An exposed β-strand poses a double problem for a binder. Its backbone offers hydrogen bonds only to a partner in the proper register, while its side chains may set hydrocarbon directly beside charge, so that one must be covered without leaving the other buried and unpaired. The site considered here, on a DUF2188 domain-containing protein from Algoriphagus, was of this kind, with isoleucines and a tyrosine lying among lysines, histidines and carboxylates. The binder was an antibody Fv. All structures and effects on binding described here were computed, and none was measured.

The target sequence, possibly a single domain of the protein, was: MSTKDISGDLKKKFMESIEFHKDHVHVVEMSEGWVIKREGSKKTIQTASSQEAAMKAIHELKNVSKVYVHPKVGDISIEKME

The starting Fv was: VH: QVQLQESGPGLVKPSETLSLTCTVSGGSISSSSYDWGWIRQPPGKGLEWIGSINYSGSTYYNPSLKSRVTISVDTSKNQFSLKMNSMTAADTAVYYCARLPERPSKKKKRLRVSDKIYWGQGTLVTVSS VL: QSALTQPPSVSGAPGQRVAISCTGSSASIRSSLVIHWYQQLPRTAPKLLIYGDSIRPSGVPDRFSGSQSGTSASLVITGLQPEDEADYFCQSSNFNNGHSVFGTGTKVTVL

Computed backbone of the complex, before any changes:
Amino acid sequence: MSTKDISGDLKKKFMESIEFHKDHVHVVEMSEGWVIKREGSKKTIQTASSQEAAMKAIHELKNVSKVYVHPKVGDISIEKME
Amino acid sequence: QVQLQESGPGLVKPSETLSLTCTVSGGSISSSSYDWGWIRQPPGKGLEWIGSINYSGSTYYNPSLKSRVTISVDTSKNQFSLKMNSMTAADTAVYYCARLPERPSKKKKRLRVSDKIYWGQGTLVTVSS
Amino acid sequence: QSALTQPPSVSGAPGQRVAISCTGSSASIRSSLVIHWYQQLPRTAPKLLIYGDSIRPSGVPDRFSGSQSGTSASLVITGLQPEDEADYFCQSSNFNNGHSVFGTGTKVTVL
């Protein structure tokens, strides 16, 4: 998992949003792992081998108020941050 | 697919108890992902959350109503119910049951968000002598 | 004690843009909420319009959009249509006590 863009379905969901909030982080399950990026950004912050590892990495980031978790299958979930 | 339907009396006398039942079809209350709520709307006014219950019987109530409200669930009948004591004219409203988003807790930092949120059609309850 | 405040009414001509704010009254409501929006057409039950701050259910036109940041949320309707005349409610839950909170409601009038 590298700096590649988020999947077409996820891009559609981002583009349907009127506003991009840099303090919102998205964690997206891809075929080879989990991709972490800030809302509205094309750049991958980092990748992780599991959802748990991705969330651990996010807890060390500055200025994160919400995390949106996008599994390949199933509902989106939202985690608030301090 | 999931459908909710309110049932109960449309007329309640002052000081008496309102009893309503919500019957759920097309899905099971036993899902831990959802909260099952009662909401009311006085004529021409906004929505007021009364309270909610999950499949295990855990309840949360609007503090302004808590002293007179009881919500219960019967998973074997796939129903949940509202009992509200000491009704007055101010309690005249349309009463809705709904499948609401997951209820947060201090142990559940992550909330599942889903478009599978449904409301009953509502039932008018008039409090009149 | 906790509330979500919305303007009582907004209006616009067909094709115009209207925006509805939804603001929490306490820090625990404002800073940690996930916001949902409901449309209530006259004499009908509310229906889910936007969930998880900004996500549109299938079948909701893309002229409806939502956002949430910090202390408030917004619902925006672009290209306003006569059928958009309805009441709109935001809803969230208090993360600390689990209570559900509905906004005060906004009537949208199409001129």

Residues are numbered sequentially along each chain, not by an antibody scheme, and binder residues are marked VH or VL. In the starting model, CDR-H3 lay along a target strand, with VH Leu111 and VH Val113 making backbone hydrogen bonds to target Ile78 and Ile76, respectively. VL Val34 and VL Ile55 rested against those isoleucines, and VL Asp53 engaged target Lys66 and Tyr68. Each step was made on the current lead, initially this design, and judged against it.

The first step put arginine in place of VH Val113 and aspartate in place of VL Ser32, and predicted binding was reduced. The valine had covered target Ile76 and Ile78, and the serine had lain against target Lys80. The variant could not be placed reliably, so its contacts were unknown. A charged group on two isoleucines seemed the likelier liability, but neither replacement was tried alone.

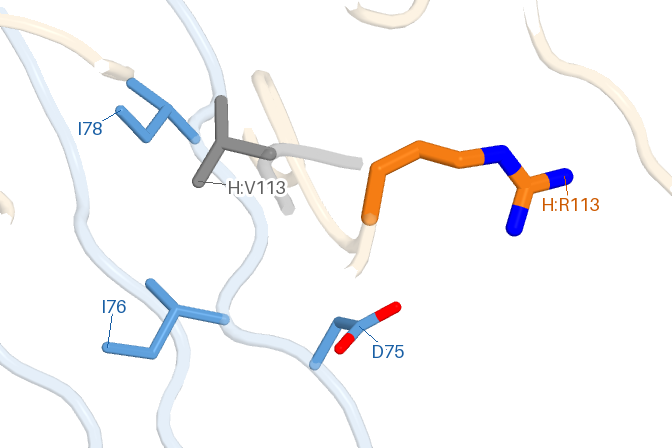
Arginine in place of VH Val113, overlaid on the earlier pose near target Asp75, Ile76 and Ile78, with the old side chain gray, the new one orange and target residues blue. Each close-up shows one of several predicted models, with close polar atoms joined by dashes; only those that persist from model to model count as bonds in the text.

With leucine in place of both VH Arg110 and VH Val113, predicted binding was essentially unchanged. VH Leu110 still touched target Ser77 and Glu79 but lacked the arginine's salt bridge to Glu79. VH Leu113 kept the valine's contacts and also reached target Tyr68. Elsewhere, VL Leu33 gained contact with target Ile78 and Lys80, while VL Asp53 lost its hydrogen bond to target Tyr68 and VL Ile55 parted from target Ile76. Gains and losses may have cancelled, and the starting design remained the current lead.

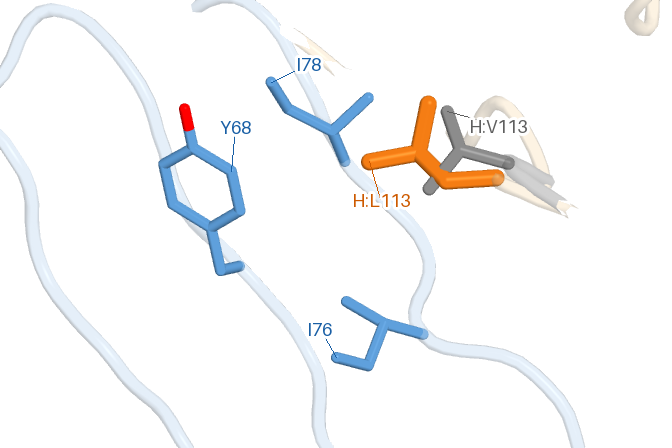
Leucine in place of VH Val113, with target Tyr68, Ile76 and Ile78.

Lysine in place of VH Ser114, together with tyrosine in place of VL Asp53, came out behind in the prediction. The serine had only grazed target Asp75, whereas the aspartate had formed a salt bridge with target Lys66 and a hydrogen bond with target Tyr68. No dependable pose emerged, but the old contacts suggested that the aspartate was the greater loss.

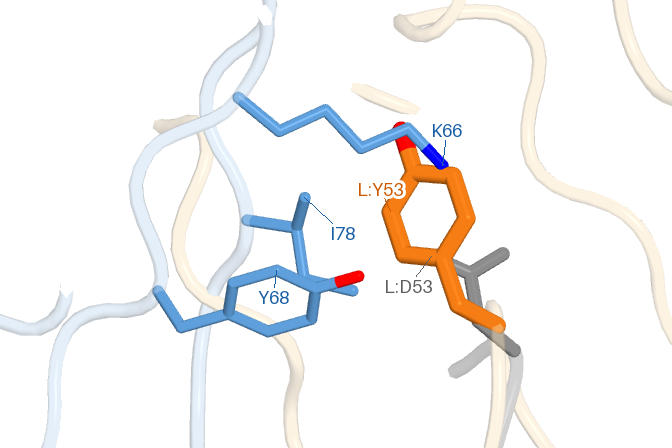
Tyrosine in place of VL Asp53, superimposed on the earlier pose beside target Lys66, Tyr68 and Ile78.

The next step combined methionine in place of VL Asp53 with tyrosine in place of VL Arg56, and it was expected to hurt binding. Both original residues had made salt bridges, the aspartate to target Lys66 and the arginine to target Glu16. Neutral side chains could reproduce neither ion pair, which offered a plausible explanation, although the variant's placement was uncertain and the cost could not be divided between them.

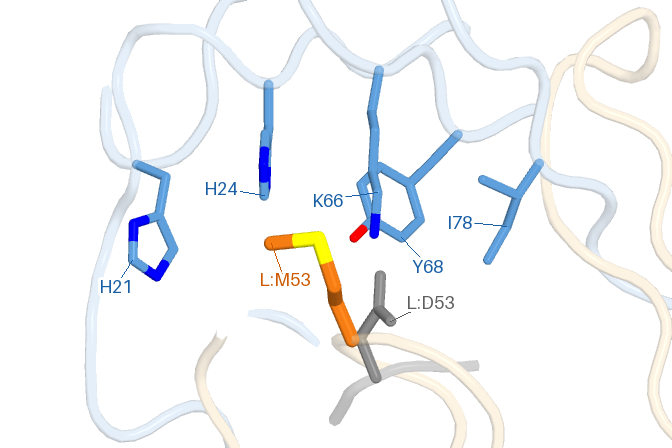
Methionine in place of VL Asp53, overlaid on the earlier pose among target His21, His24, Lys66, Tyr68 and Ile78.

Tyrosine in place of VL Asp53 was then tried alone, and it reduced predicted binding. Again the model settled on no trustworthy arrangement, but here a single replacement was responsible. A short carboxylate can pair with a lysine while accepting a hydrogen bond from a phenol, and a bulky neutral ring presumably could not serve target Lys66 and Tyr68 in the same way.

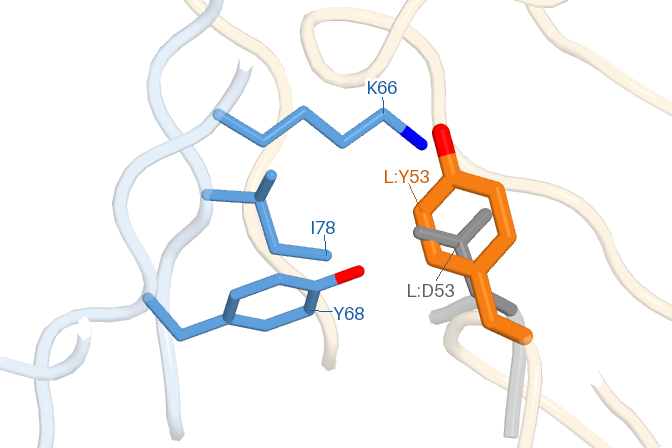
The single replacement of VL Asp53 by tyrosine, laid onto the earlier pose with target Lys66, Tyr68 and Ile78.

A variant with tyrosine in place of VL Gly52 and tryptophan in place of VL Asn96 fell behind in the prediction. The glycine had been in marginal contact with target Tyr68 and Ile78, and the asparagine with target Lys80. Light contact need not mean room for an aromatic ring. Crowding or a disturbed loop was possible, but without a reliable pose neither could be confirmed.

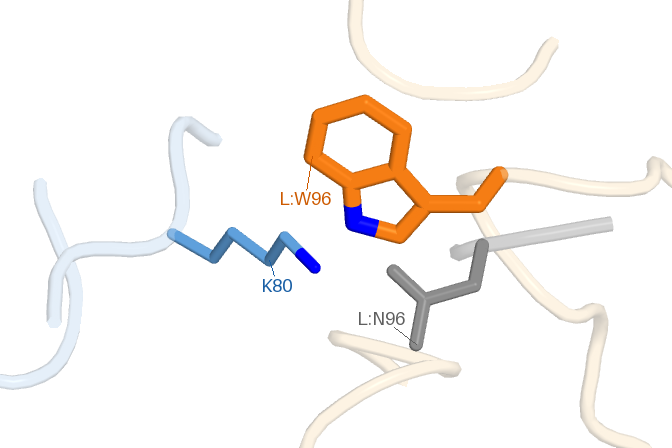
Tryptophan in place of VL Asn96, superimposed on the earlier pose near target Lys80.

Proline in place of VL Val34, paired with leucine in place of VL Ile55, lowered predicted binding. The original side chains had covered target Ile78 and Ile76, respectively, and the new contacts could not be established. Proline removes a backbone NH and restricts the chain, so it was chemically the more drastic replacement, though this step did not separate the two.

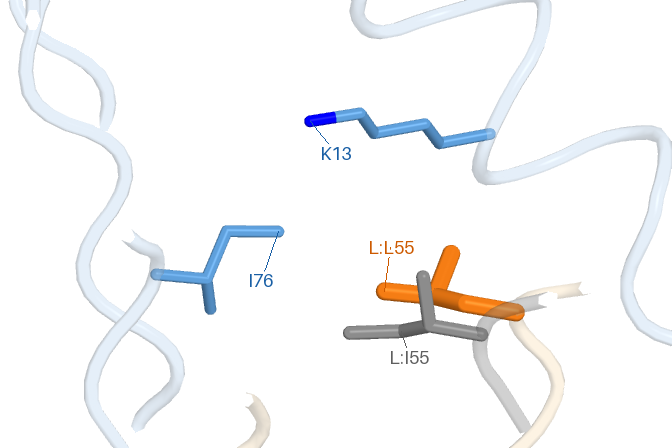
Leucine in place of VL Ile55, overlaid on the earlier pose with target Lys13 and Ile76.

Isoleucine in place of VH Leu111 came out far ahead in the prediction and gave a new current lead. Both residues made the same backbone hydrogen bonding with target Ile78, so the contacts at this position did not explain the gain. One reasonable inference was conformational: β-branched side chains favor an extended backbone, and isoleucine may have held CDR-H3 in the shape needed for strand pairing.

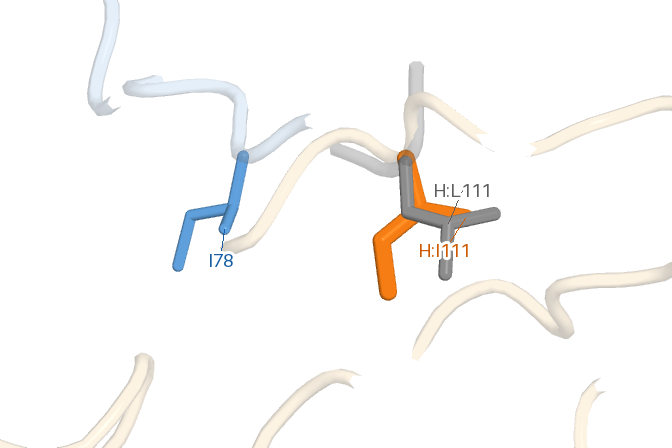
Isoleucine in place of VH Leu111, beside target Ile78.

On that background, glycine in place of VH Ser33 and threonine in place of VL Leu33 improved predicted binding, and both were carried forward. VH position 33 had no persistent target contact before or after. VL Thr33 retained the backbone hydrogen bond to target Lys66 but gave up the contacts that leucine had by then made with target Ile78 and Lys80. Meanwhile VL Asp53 settled against target Tyr68. A smaller side chain may have let the VL loops seat more closely, but an indirect effect of the glycine was also possible.

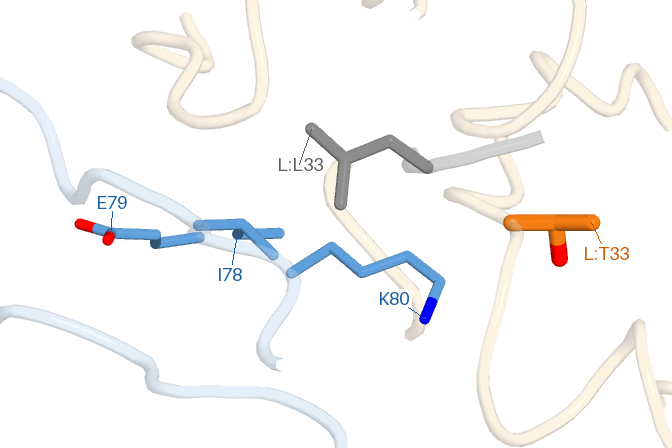
Threonine in place of VL Leu33, with target Ile78, Glu79 and Lys80.

When glycine was put in place of VL Arg30 and asparagine in place of VL Ser32, predicted binding was greatly reduced. In the current lead, the arginine had lain against target His21, formed a salt bridge with Asp23 and made hydrogen bonds involving backbone with His24 and Lys66. Glycine merely brushed target Lys66, and the pose shifted. VL Asn32 gained a hydrogen bond and closer contact with target Lys80, which the serine had scarcely reached. The loss of the arginine's network probably outweighed that addition.

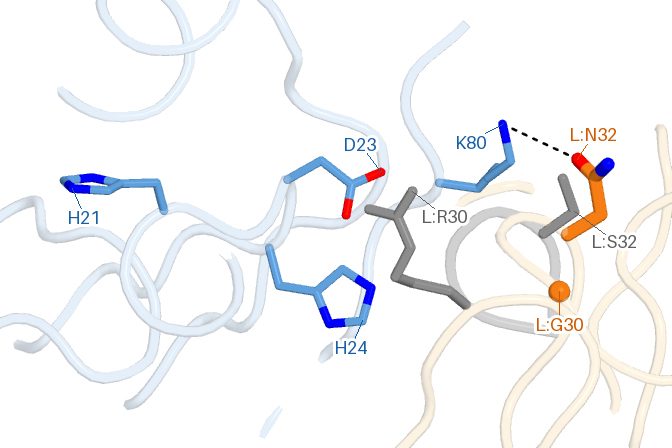
Glycine in place of VL Arg30 and asparagine in place of VL Ser32, with target His21, Asp23, His24 and Lys80.

Asparagine in place of VH Lys109 was expected to hurt binding. Backbone hydrogen bonding with target Lys80 survived, but the lysine's salt bridge to target Glu82 disappeared. The side chain therefore seemed to matter in its own right, since asparagine preserved the strand pairing while lacking the reach and charge to engage the glutamate.

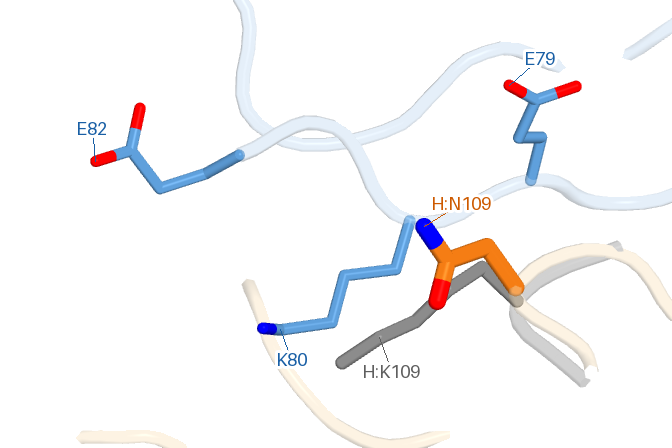
Asparagine in place of VH Lys109, near target Glu79, Lys80 and Glu82.

A step with arginine in place of VL Ser54 came out behind in the prediction. The serine had hardly touched target Lys13, whereas the arginine lay against target Phe14, hydrogen-bonded to His21 and formed a salt bridge with Glu39. VL Arg30 also gained a hydrogen bond to target His21. These additions did not account for the outcome. VL Asp53 did lose its close packing against target Tyr68, and that loss, or the cost of ordering and desolvating an arginine, may have exceeded the benefit.

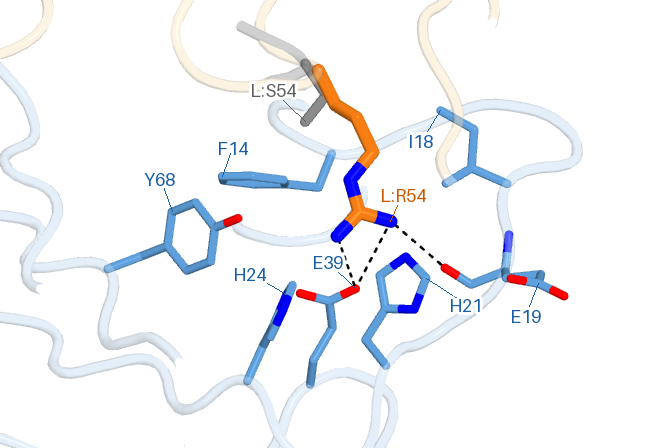
Arginine in place of VL Ser54, among target residues including Phe14, His21, Glu39 and Tyr68.

Isoleucine in place of VH Pro101, combined with leucine in place of VL Ile55, was expected to help binding, and this variant became the current lead. Neither residue at VH position 101 held a steady contact with the target. VL Leu55 covered target Ile76 as isoleucine had, and VL Arg30 gained a salt bridge to target Glu39. Either a relaxed CDR-H3 or a better fit of the leucine could have contributed. Its acceptance here also suggested that proline at VL position 34 had caused the earlier setback, although the backgrounds differed.

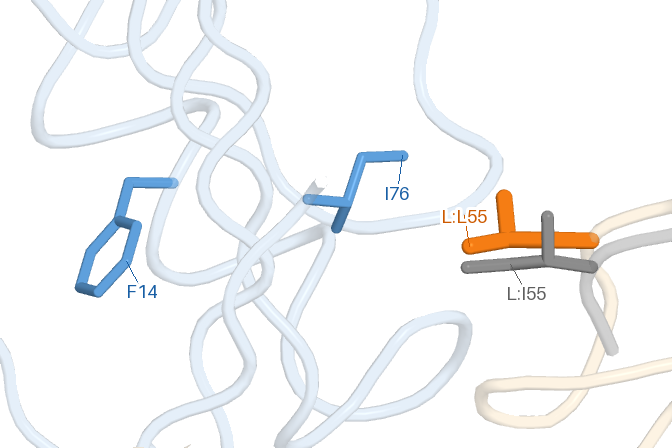
Leucine in place of VL Ile55, with target Phe14 and Ile76.

With glycine in place of VL Ser93, predicted binding was reduced. Neither residue made a lasting target contact, yet the pose moved. VL Arg30 lost its salt bridge to target Asp23 and its contacts with target His24, while VL Ser31 picked up hydrogen bonds to both. The serine in CDR-L3 may thus have helped to position the neighboring CDR-L1.

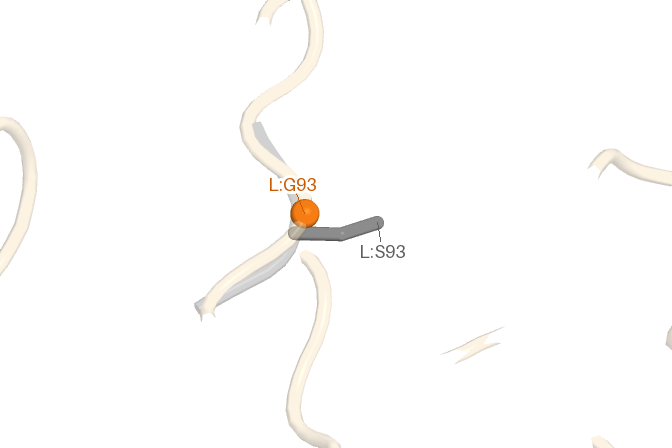
Glycine in place of VL Ser93, with the old binder laid onto the new pose and no target residue near enough to draw.

Arginine in place of VH Leu100, along with asparagine in place of VH Lys109, left the variant behind in the prediction. VH position 100 remained without steady target contact. VH Asn109 kept its backbone pairing with target Lys80 and lay against that residue, but the salt bridge to target Glu82 was again lost. In the shifted pose, VH Arg103 took over the salt bridge to target Asp75 from VH Arg112, and VH Arg110 lost a hydrogen bond to target Gln51. New contacts from VL Ser32 to target Lys80 and from VL Gly52 to target Tyr68 apparently did not compensate. Because the asparagine had been unfavorable alone, the arginine's own effect remained unclear.

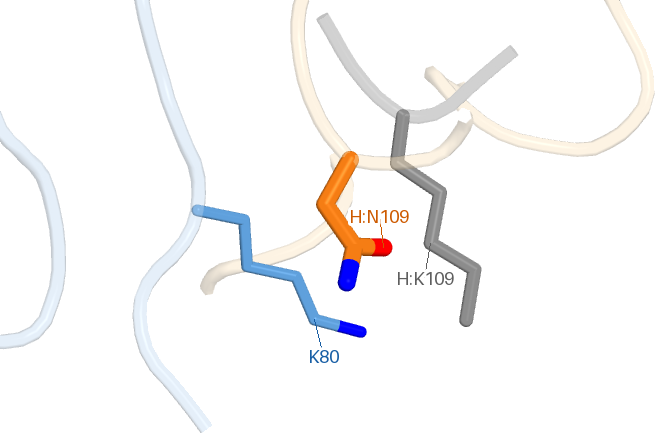
Asparagine in place of VH Lys109 near target Lys80, with the old binder superimposed on the new pose.

The best design overall carried VH Gly33, Ile101 and Ile111 together with VL Thr33 and Leu55. It came out far ahead of the start in predicted binding, and its interface was modelled with confidence.

Its sequence was: VH: QVQLQESGPGLVKPSETLSLTCTVSGGSISSSGYDWGWIRQPPGKGLEWIGSINYSGSTYYNPSLKSRVTISVDTSKNQFSLKMNSMTAADTAVYYCARLIERPSKKKKRIRVSDKIYWGQGTLVTVSS VL: QSALTQPPSVSGAPGQRVAISCTGSSASIRSSTVIHWYQQLPRTAPKLLIYGDSLRPSGVPDRFSGSQSGTSASLVITGLQPEDEADYFCQSSNFNNGHSVFGTGTKVTVL

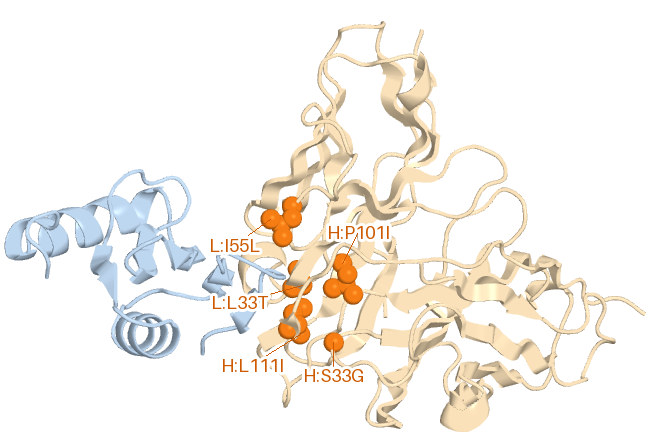
The whole final complex, with the target pale blue, the binder pale orange and the side chains that differ from the start as orange spheres.

Against this target, the predictions favored an extended CDR-H3 in which VH positions 109, 111 and 113 paired with the backbone of target Lys80, Ile78 and Ile76, with isoleucine strongly preferred to leucine at VH 111. Modest aliphatic side chains at VH 113, VL 34 and VL 55 covered the two target isoleucines. Around them, the favored design matched charge with charge: aspartate at VL 53 for target Lys66 and the adjacent Tyr68, lysine at VH 109 for target Glu82, and arginine at VL 30 for target Asp23 and Glu39. VH Arg110 and Arg112 paired with target Glu79 and Asp75, although the first of these salt bridges was lost in one double replacement without a net predicted cost.

The predictions argued against neutralizing VL Asp53 or VH Lys109, against arginine at VL 54 despite its added contacts, and against glycine at VL 93. On the less certain evidence of paired replacements, they also disfavored removing VL Arg30, placing a charge at VH 113, introducing proline at VL 34, and putting large aromatic rings at VL 52 and VL 96.